# Shaping a nanobody against ribonuclease VapC

The starting design is a nanobody whose three binding loops, CDR1, CDR2 and CDR3, rest against ribonuclease VapC from Thermodesulfobacteriota. Every structure and binding effect here is predicted, and none is measured.

Target: MGYMLDTNTCINLIKHRPASIQKKLSSIAVGEVAVSSMVAAELWYGVANSRKKKENQEALEDFFHHVDVLHWPKEAARLYGEIRTELKRNGTPIGAMDLLIAVHGMFLNTILVTDNEKEFAQVPGLKIENWVNR

Starting binder: QVQLQESGGGLVQAGGSLRLSCAVSGSISNILREDWYRQAPGKQRELVASLVGEDFRLYADSVKGRFTITRDNAKNTVYLQMNSLKPEDTAVYYCHALKLRSRRAVILREYWGQGTQVTVSS

Structure prediction before any mutation:
Amino acid sequence: MGYMLDTNTCINLIKHRPASIQKKLSSIAVGEVAVSSMVAAELWYGVANSRKKKENQEALEDFFHHVDVLHWPKEAARLYGEIRTELKRNGTPIGAMDLLIAVHGMFLNTILVTDNEKEFAQVPGLKIENWVNR
Amino acid sequence: QVQLQESGGGLVQAGGSLRLSCAVSGSISNILREDWYRQAPGKQRELVASLVGEDFRLYADSVKGRFTITRDNAKNTVYLQMNSLKPEDTAVYYCHALKLRSRRAVILREYWGQGTQVTVSS
């Protein structure tokens, strides 16, 4: 079973906090952790918008050596439309970027790792875990 | 390889019910979705119902409330329960599966059953 990390989980891993995230990651086989290109775009925005661009770029590039950054697949586009329509029908829309990330994880049959359980639990069929679990 | 084998088709009177089965065998890991399609003579194949991920189910508007897709994970079998059947439901019904072969390269394979005939008489 593969894992797909949301943006905030990636930020926490890059900053080495909290220890619960690092402990969980160490229990997972190498090559079983992925990041969407949508998340990568958000992380690069964070670098470009930061005061310490060189330092943050180096940290991000190092992080990317340890996870698989996967293209958002065009074949998931139909599922995106199907899920977005279902969320609208249920009156439970979520942010567009979050939905793209969620559909990417669901399409590839992964567990989405997030600390925003309330939002992502609204996505039918999505498997989620929270590695920050307080 | 994945093999799909449909059963349960036949002749039924309007208002009746049928349950189609699709036995899924072979290398079944990472099946992303299972679907039922149908094709009436002279018409395009159309999606009838889907089971996506753990529990996301979709239905064509023409069958909502009458058809139910379910899965028995112990038997690796997908079912289509068809109630309140109408002559317009007459078609060959096909089981379909989408399997992920490579997550990194996004290599997908589609598998189709050979179809089962459903005929609804008035």

Residues are numbered sequentially along each chain, not by an antibody scheme. At the centre, the binder's Leu32, Leu98, Leu100 and Leu108 cover a hydrophobic patch formed by the target's Phe107 and its own Leu108. On one side, CDR2 lays Val52, Phe56 and Leu58 against target helices, while Arg33 of CDR1 forms a salt bridge with target Glu82. On the other, CDR3 reaches a target strand, where binder Arg104 pairs with target Asp68.

Each candidate is built on the best design so far, the baseline, and compared with it.

## Tyrosine in place of Val52 and Phe56, proline in place of Glu54

Q: What do these three CDR2 swaps do together?

A: They are predicted to boost binding, and they enter the baseline. Tyr52 keeps valine's contact with target Leu79 and trades Met106 for Phe107. Tyr56 stays against target Leu79, Ile83, Met106 and Pro124, leaving Glu82 but adding a hydrogen bond to Glu86. Pro54, like the glutamate, only grazes the target.

The new contacts may outweigh the loss of binder Arg33's salt bridge and of Arg103's packing on target Leu108, though no swap can be credited alone.

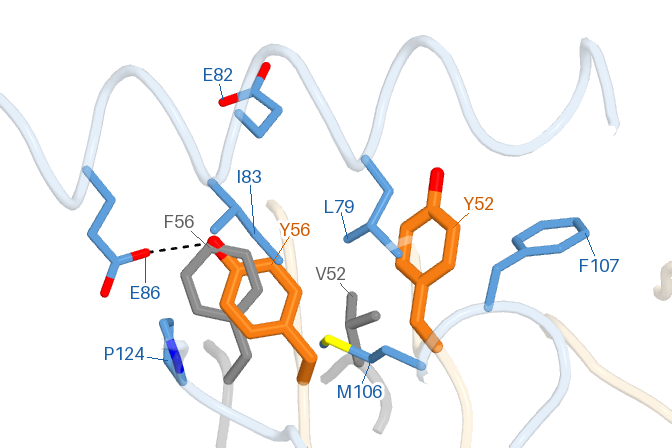
Tyrosine in place of Val52 and Phe56, with old side chains gray, new ones orange, and target residues including Leu79, Glu86 and Phe107 blue. Each close-up shows one of several predicted models, with close polar atoms joined by dashes; the text follows the consensus of the predictions, so the two can differ.

## Phenylalanine in place of Arg103

Q: How does an aromatic ring compare with a charge here in CDR3?

A: It brings a predicted gain and is carried forward. Arg103 only brushes target Gly31, Leu70 and Thr110, whereas Phe103 settles against Ala34, Leu70, Leu108 and Thr110. This largely nonpolar surface probably suits a ring better than a flexible, charged chain that prefers water.

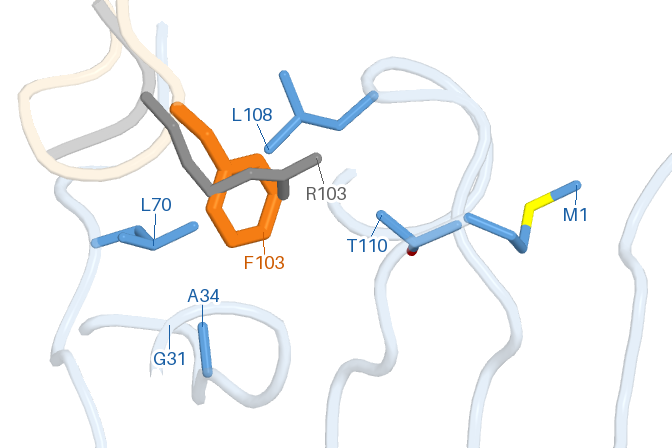
Phenylalanine in place of Arg103, beside target Ala34, Leu70, Leu108 and Thr110.

## Histidine in place of Leu98

Q: What happens when this CDR3 leucine becomes a polar ring?

A: The swap is predicted to diminish binding, so the baseline stands. Leu98 lies against target Glu75 and Phe107, but His98 loses Phe107 and scarcely reaches Glu75. Histidine seems a poorer cover for the hydrophobic centre.

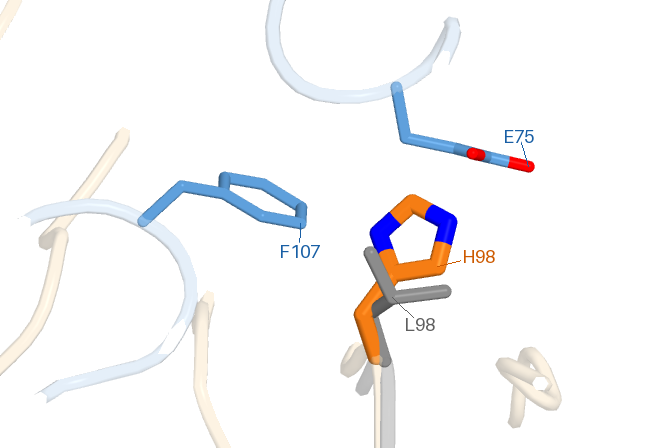
Histidine in place of Leu98, near target Glu75 and Phe107.

## Lysine in place of the binder's Leu108

Q: And a positive charge further along CDR3?

A: That is a large predicted loss. The leucine rests on target Glu75 and Phe107, while the lysine candidate has no reliable binding geometry. One might expect pairing with Glu75, but putting a charge beside Phe107 plausibly costs more than that could repay.

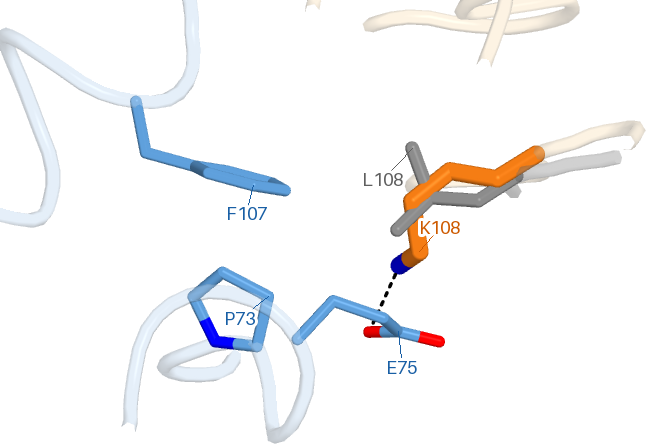
Lysine in place of binder Leu108, with target Pro73, Glu75 and Phe107.

## Tryptophan in place of Phe103

Q: Does ring size matter at this CDR3 position?

A: Apparently so: the candidate is expected to be a weaker binder. Trp103 keeps target Ala34, Leu70 and Thr110 and adds a hydrogen bond to Asp68, but leaves the target's Leu108. The bulkier ring may fit less well, and an extra hydrogen bond need not compensate.

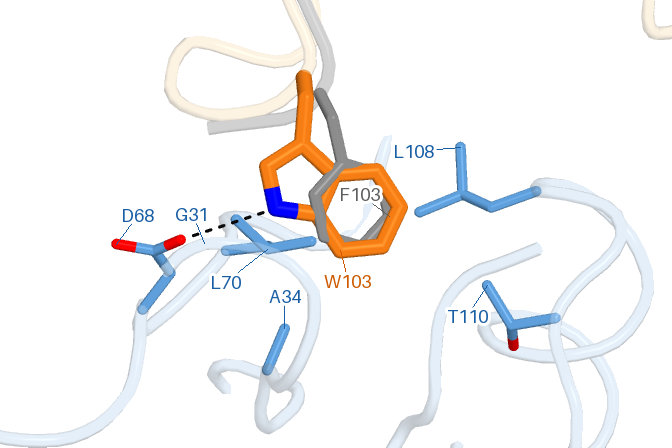
Tryptophan in place of Phe103, among target Ala34, Asp68, Leu70, Leu108 and Thr110.

## Methionine in place of Leu32, histidine in place of Tyr52, alanine in place of Phe103

Q: What follows from one swap in each loop?

A: The set is predicted to destabilize the complex severely. Met32 preserves leucine's contacts with target Phe107 and Leu108. His52 keeps target Leu79 but loses Phe107, and Ala103 reduces the ring's broad packing to a faint touch on target Leu70. Removing these aromatic contacts is the likely cause, though the swaps are not separated.

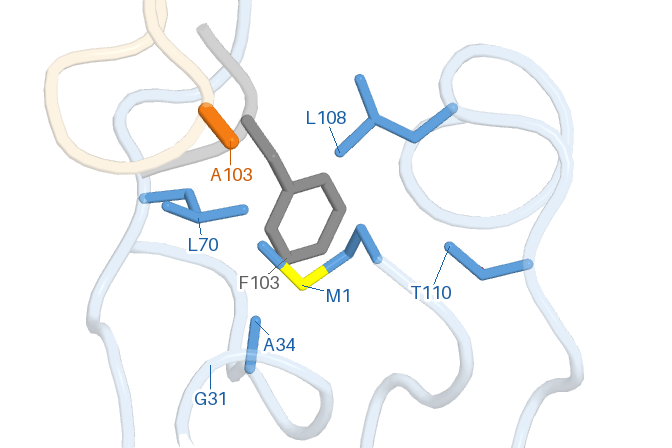
Alanine in place of Phe103, with target Ala34, Leu70, Leu108 and Thr110.

## Alanine in place of Gly53, glycine in place of Asp55

Q: Suppose CDR2 gains a methyl group and sheds an acid?

A: This pair is predicted to stabilize the complex and joins the baseline. Ala53 meets target Asn109, where glycine had no lasting contact, and Gly55 gives up only aspartate's slight touch on target Gly125. Binder Pro54 now lies against target Met106 and Asn109, and binder Leu58 against target Arg78. The loop appears to reseat itself, perhaps helped by glycine's backbone freedom at its new position.

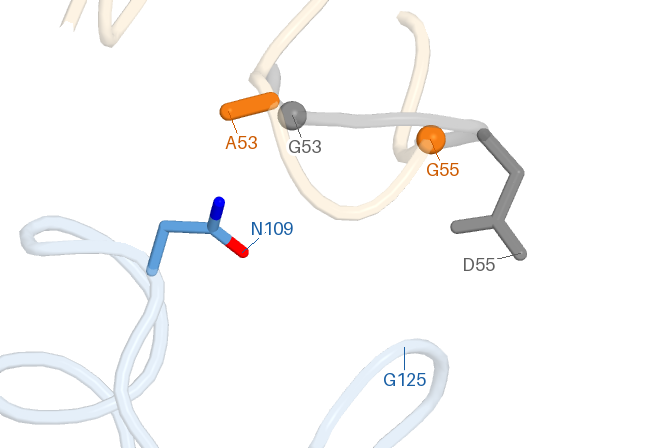
Alanine in place of Gly53 and glycine in place of Asp55, near target Asn109 and Gly125.

## Phenylalanine in place of Tyr52, tryptophan in place of Arg104

Q: How do less polar residues fare in CDR2 and CDR3?

A: The candidate is expected to be a much weaker binder. Phe52 retains target Leu79 and Phe107. Trp104 leans on target Gly31 and Asp68 but cannot reproduce arginine's salt bridge to Asp68. That lost charge pair is the natural suspect, although the missing tyrosine hydroxyl may also count.

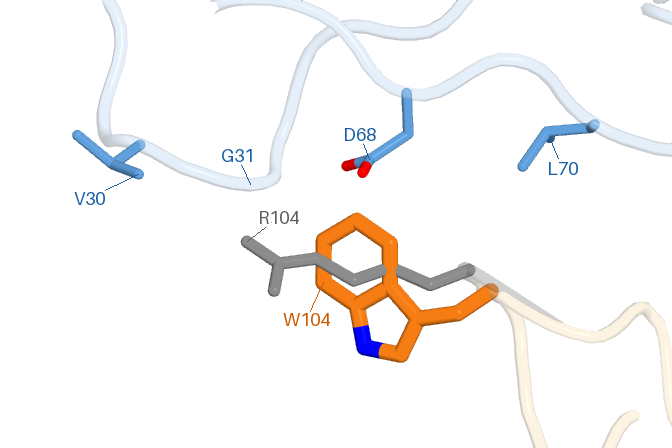
Tryptophan in place of Arg104, beside target Gly31, Asp68 and Leu70.

## Threonine in place of Arg57 and Ala105, isoleucine in place of Leu58

Q: What about side chains that branch near the backbone, in CDR2 and CDR3?

A: Predicted binding is about the same, and the baseline stays. Position 57 makes no stable contact either way, and Ile58 meets target Arg78 and Glu82 as leucine does. Thr105 loses alanine's backbone hydrogen bond to target His71, at no evident net cost.

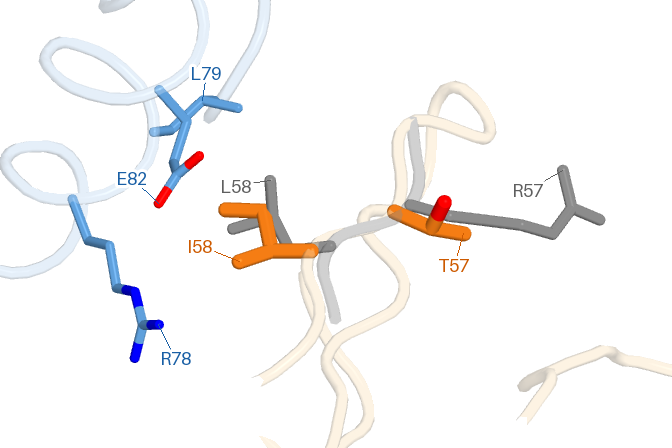
Isoleucine in place of Leu58 and threonine in place of Arg57, with target Arg78, Leu79 and Glu82.

## Isoleucine in place of Leu32 and Arg33, glutamate in place of Ala105

Q: What comes of two CDR1 isoleucines and a CDR3 acid?

A: They are predicted to diminish binding. Ile32 holds target Phe107 but loses the target's Leu108. Ile33 rests on Phe107, which arginine only skimmed, and Glu105 keeps the backbone bond to target His71. Thinner packing at position 32 may be responsible, but so may the shift in charge.

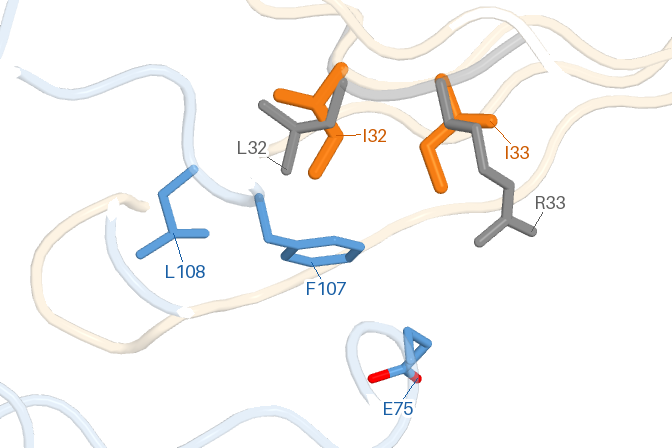
Isoleucine in place of Leu32 and Arg33, near target Glu75, Phe107 and Leu108.

## Methionine in place of Ala53, isoleucine in place of Leu98, tyrosine in place of the binder's Leu108

Q: How do CDR2 and CDR3 respond to different hydrophobic shapes?

A: The predicted loss is large, and no dependable complex emerges. In the baseline, Ala53 touches target Asn109 and both leucines touch target Glu75 and Phe107. Methionine and tyrosine might crowd these sites, but there are no trustworthy contacts to check.

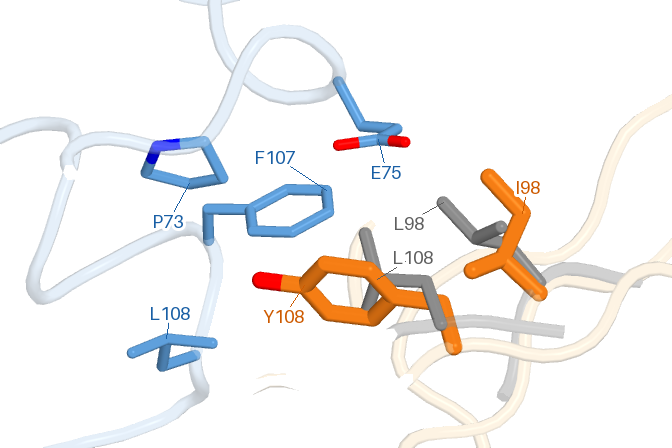
Tyrosine in place of binder Leu108 and isoleucine in place of Leu98, with target Pro73, Glu75 and Phe107.

## Threonine in place of Arg57, isoleucine in place of Leu58

Q: What does this CDR2 pair do with Ala105 left alone?

A: Predicted binding hardly moves, and the pair is not adopted. Thr57, like arginine, has no settled partner, and Ile58 retains target Arg78 and Glu82. Binder Pro54 slips off target Asn109, which suggests that contact is dispensable.

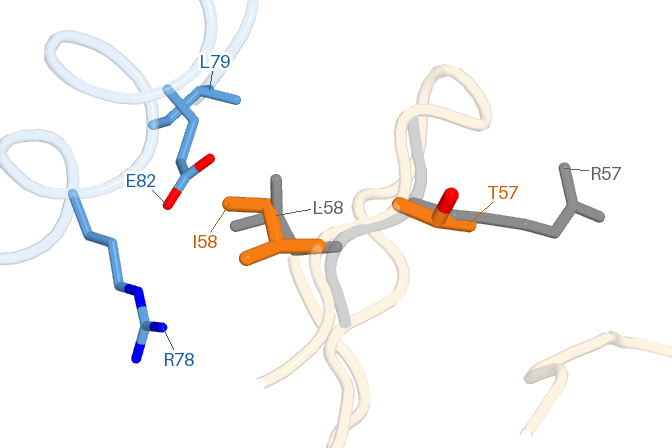
Threonine in place of Arg57 and isoleucine in place of Leu58, beside target Arg78, Leu79 and Glu82.

## Valine in place of Leu32, asparagine in place of Pro54, serine in place of Ala105

Q: What if a CDR1 side chain shrinks while the other loops gain polar groups?

A: This combination is predicted to destabilize the complex. Val32 reaches target Phe107 but no longer the target's Leu108. Asn54 exchanges proline's packing on target Met106 and Asn109 for a hydrogen bond to the Gly125 backbone, and binder Tyr56 also leaves Met106. Ser105 keeps the backbone bond to target His71. The lost packing probably outweighs the new bond.

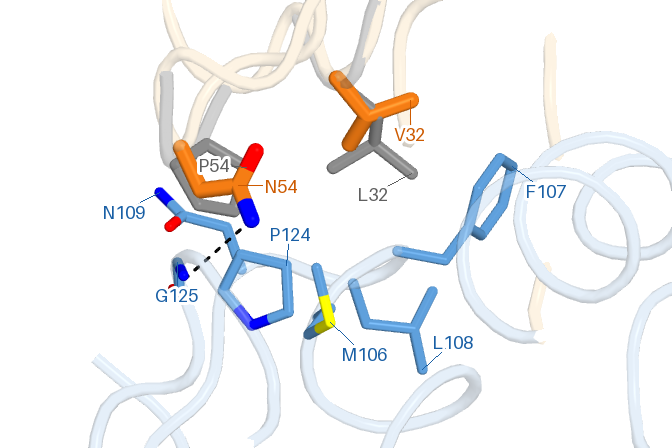
Asparagine in place of Pro54 and valine in place of Leu32, with target Met106, Phe107, Leu108, Asn109 and Gly125.

## Valine in place of Leu32, arginine in place of Tyr52

Q: And the same valine with a positive charge in CDR2?

A: A far weaker binder is expected, with no convincing placement on the target. The original residues cover target Leu79, Phe107 and Leu108 between them. Shortening one and charging the other presumably undermines that hydrophobic cover.

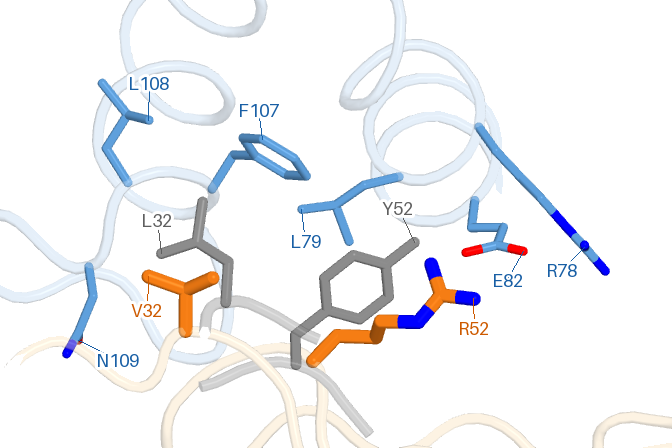
Valine in place of Leu32 and arginine in place of Tyr52, with target Leu79, Phe107 and Leu108.

## Valine in place of Ala53, phenylalanine in place of Tyr56, arginine in place of Val106

Q: How does a greasier CDR2 combine with a more positive CDR3?

A: It is predicted to diminish binding sharply, leaving the arrangement uncertain. Phe56 lacks the hydroxyl that bonds to target Glu86, Arg106 brings charge to where valine lay on target Leu70, His71 and Pro73, and Val53 adds bulk where alanine met target Asn109. Any of these could contribute.

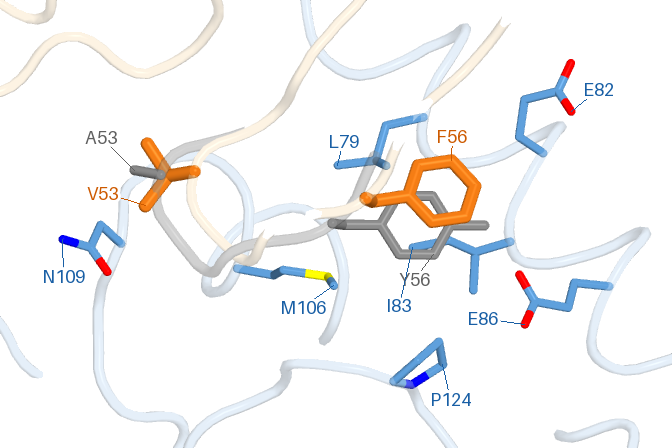
Phenylalanine in place of Tyr56 and valine in place of Ala53, with target Ile83, Glu86, Met106 and Asn109.

## Lysine in place of Leu32

Q: What does a long, charged side chain do here in CDR1?

A: It produces a large predicted loss. Lys32 still contacts target Phe107 and Leu108 and even hydrogen-bonds to the latter's backbone, while binder Pro54 leaves target Asn109. These contacts do not explain so large an effect; the cost of partly burying a charge might.

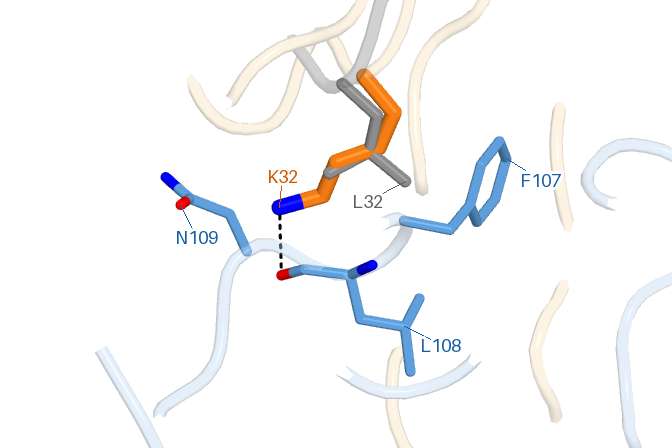
Lysine in place of Leu32, beside target Phe107, Leu108 and Asn109.

## Isoleucine in place of Leu58 and Leu98, threonine in place of Ala105

Q: Does altered branching across CDR2 and CDR3 shift the balance?

A: Predicted stability is essentially unchanged, so the baseline remains. Ile58 keeps target Arg78 and Glu82, but Ile98 retains only Glu75, losing Phe107, and Thr105 drops the bond to target His71. Binder Pro54 leaves target Asn109, and binder Glu110 approaches the like-charged target Glu75. The contacts do not explain the even result.

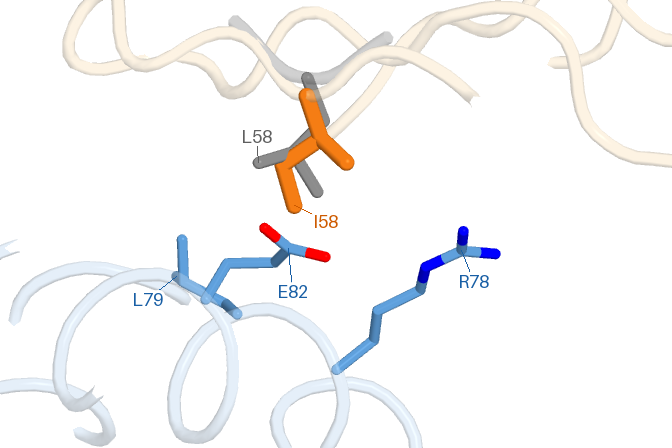
Isoleucine in place of Leu58, near target Arg78, Leu79 and Glu82.

## The best design and what VapC wants

The best design carries tyrosine in place of Val52 and Phe56, alanine in place of Gly53, proline in place of Glu54, glycine in place of Asp55 and phenylalanine in place of Arg103. It is expected to be a much stronger binder than the start, and its interface is modelled with confidence.

Final binder: QVQLQESGGGLVQAGGSLRLSCAVSGSISNILREDWYRQAPGKQRELVASLYAPGYRLYADSVKGRFTITRDNAKNTVYLQMNSLKPEDTAVYYCHALKLRSFRAVILREYWGQGTQVTVSS

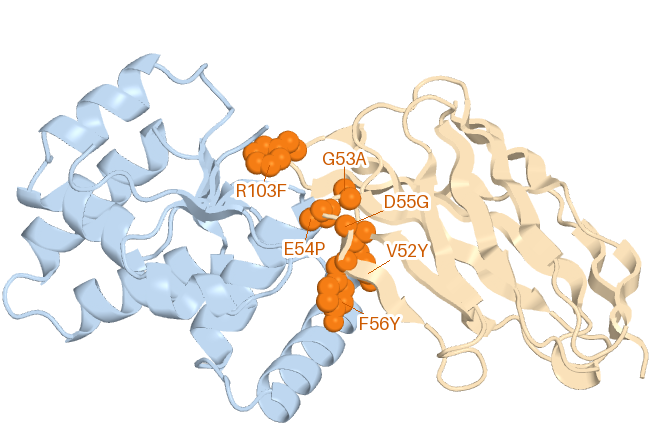
The whole final complex, with the target pale blue, the binder pale orange and side chains that differ from the start as orange spheres.

The predictions favor a hydrophobic centre, with binder Leu32, Leu98 and Leu108 and Tyr52 surrounding target Phe107. Along the helices, they favor Tyr56, which combines packing with a hydrogen bond to target Glu86, preceded by a compact Ala53, Pro54 and Gly55. On the strand side, they favor phenylalanine at binder position 103 over arginine or tryptophan, and probably Arg104 opposite target Asp68 and a nonpolar Val106.

Binder positions 57, 58 and 105 appear tolerant of modest swaps. The predictions argue against charged or polar residues at the central leucines, and against giving up hydrophobic packing for an extra hydrogen bond.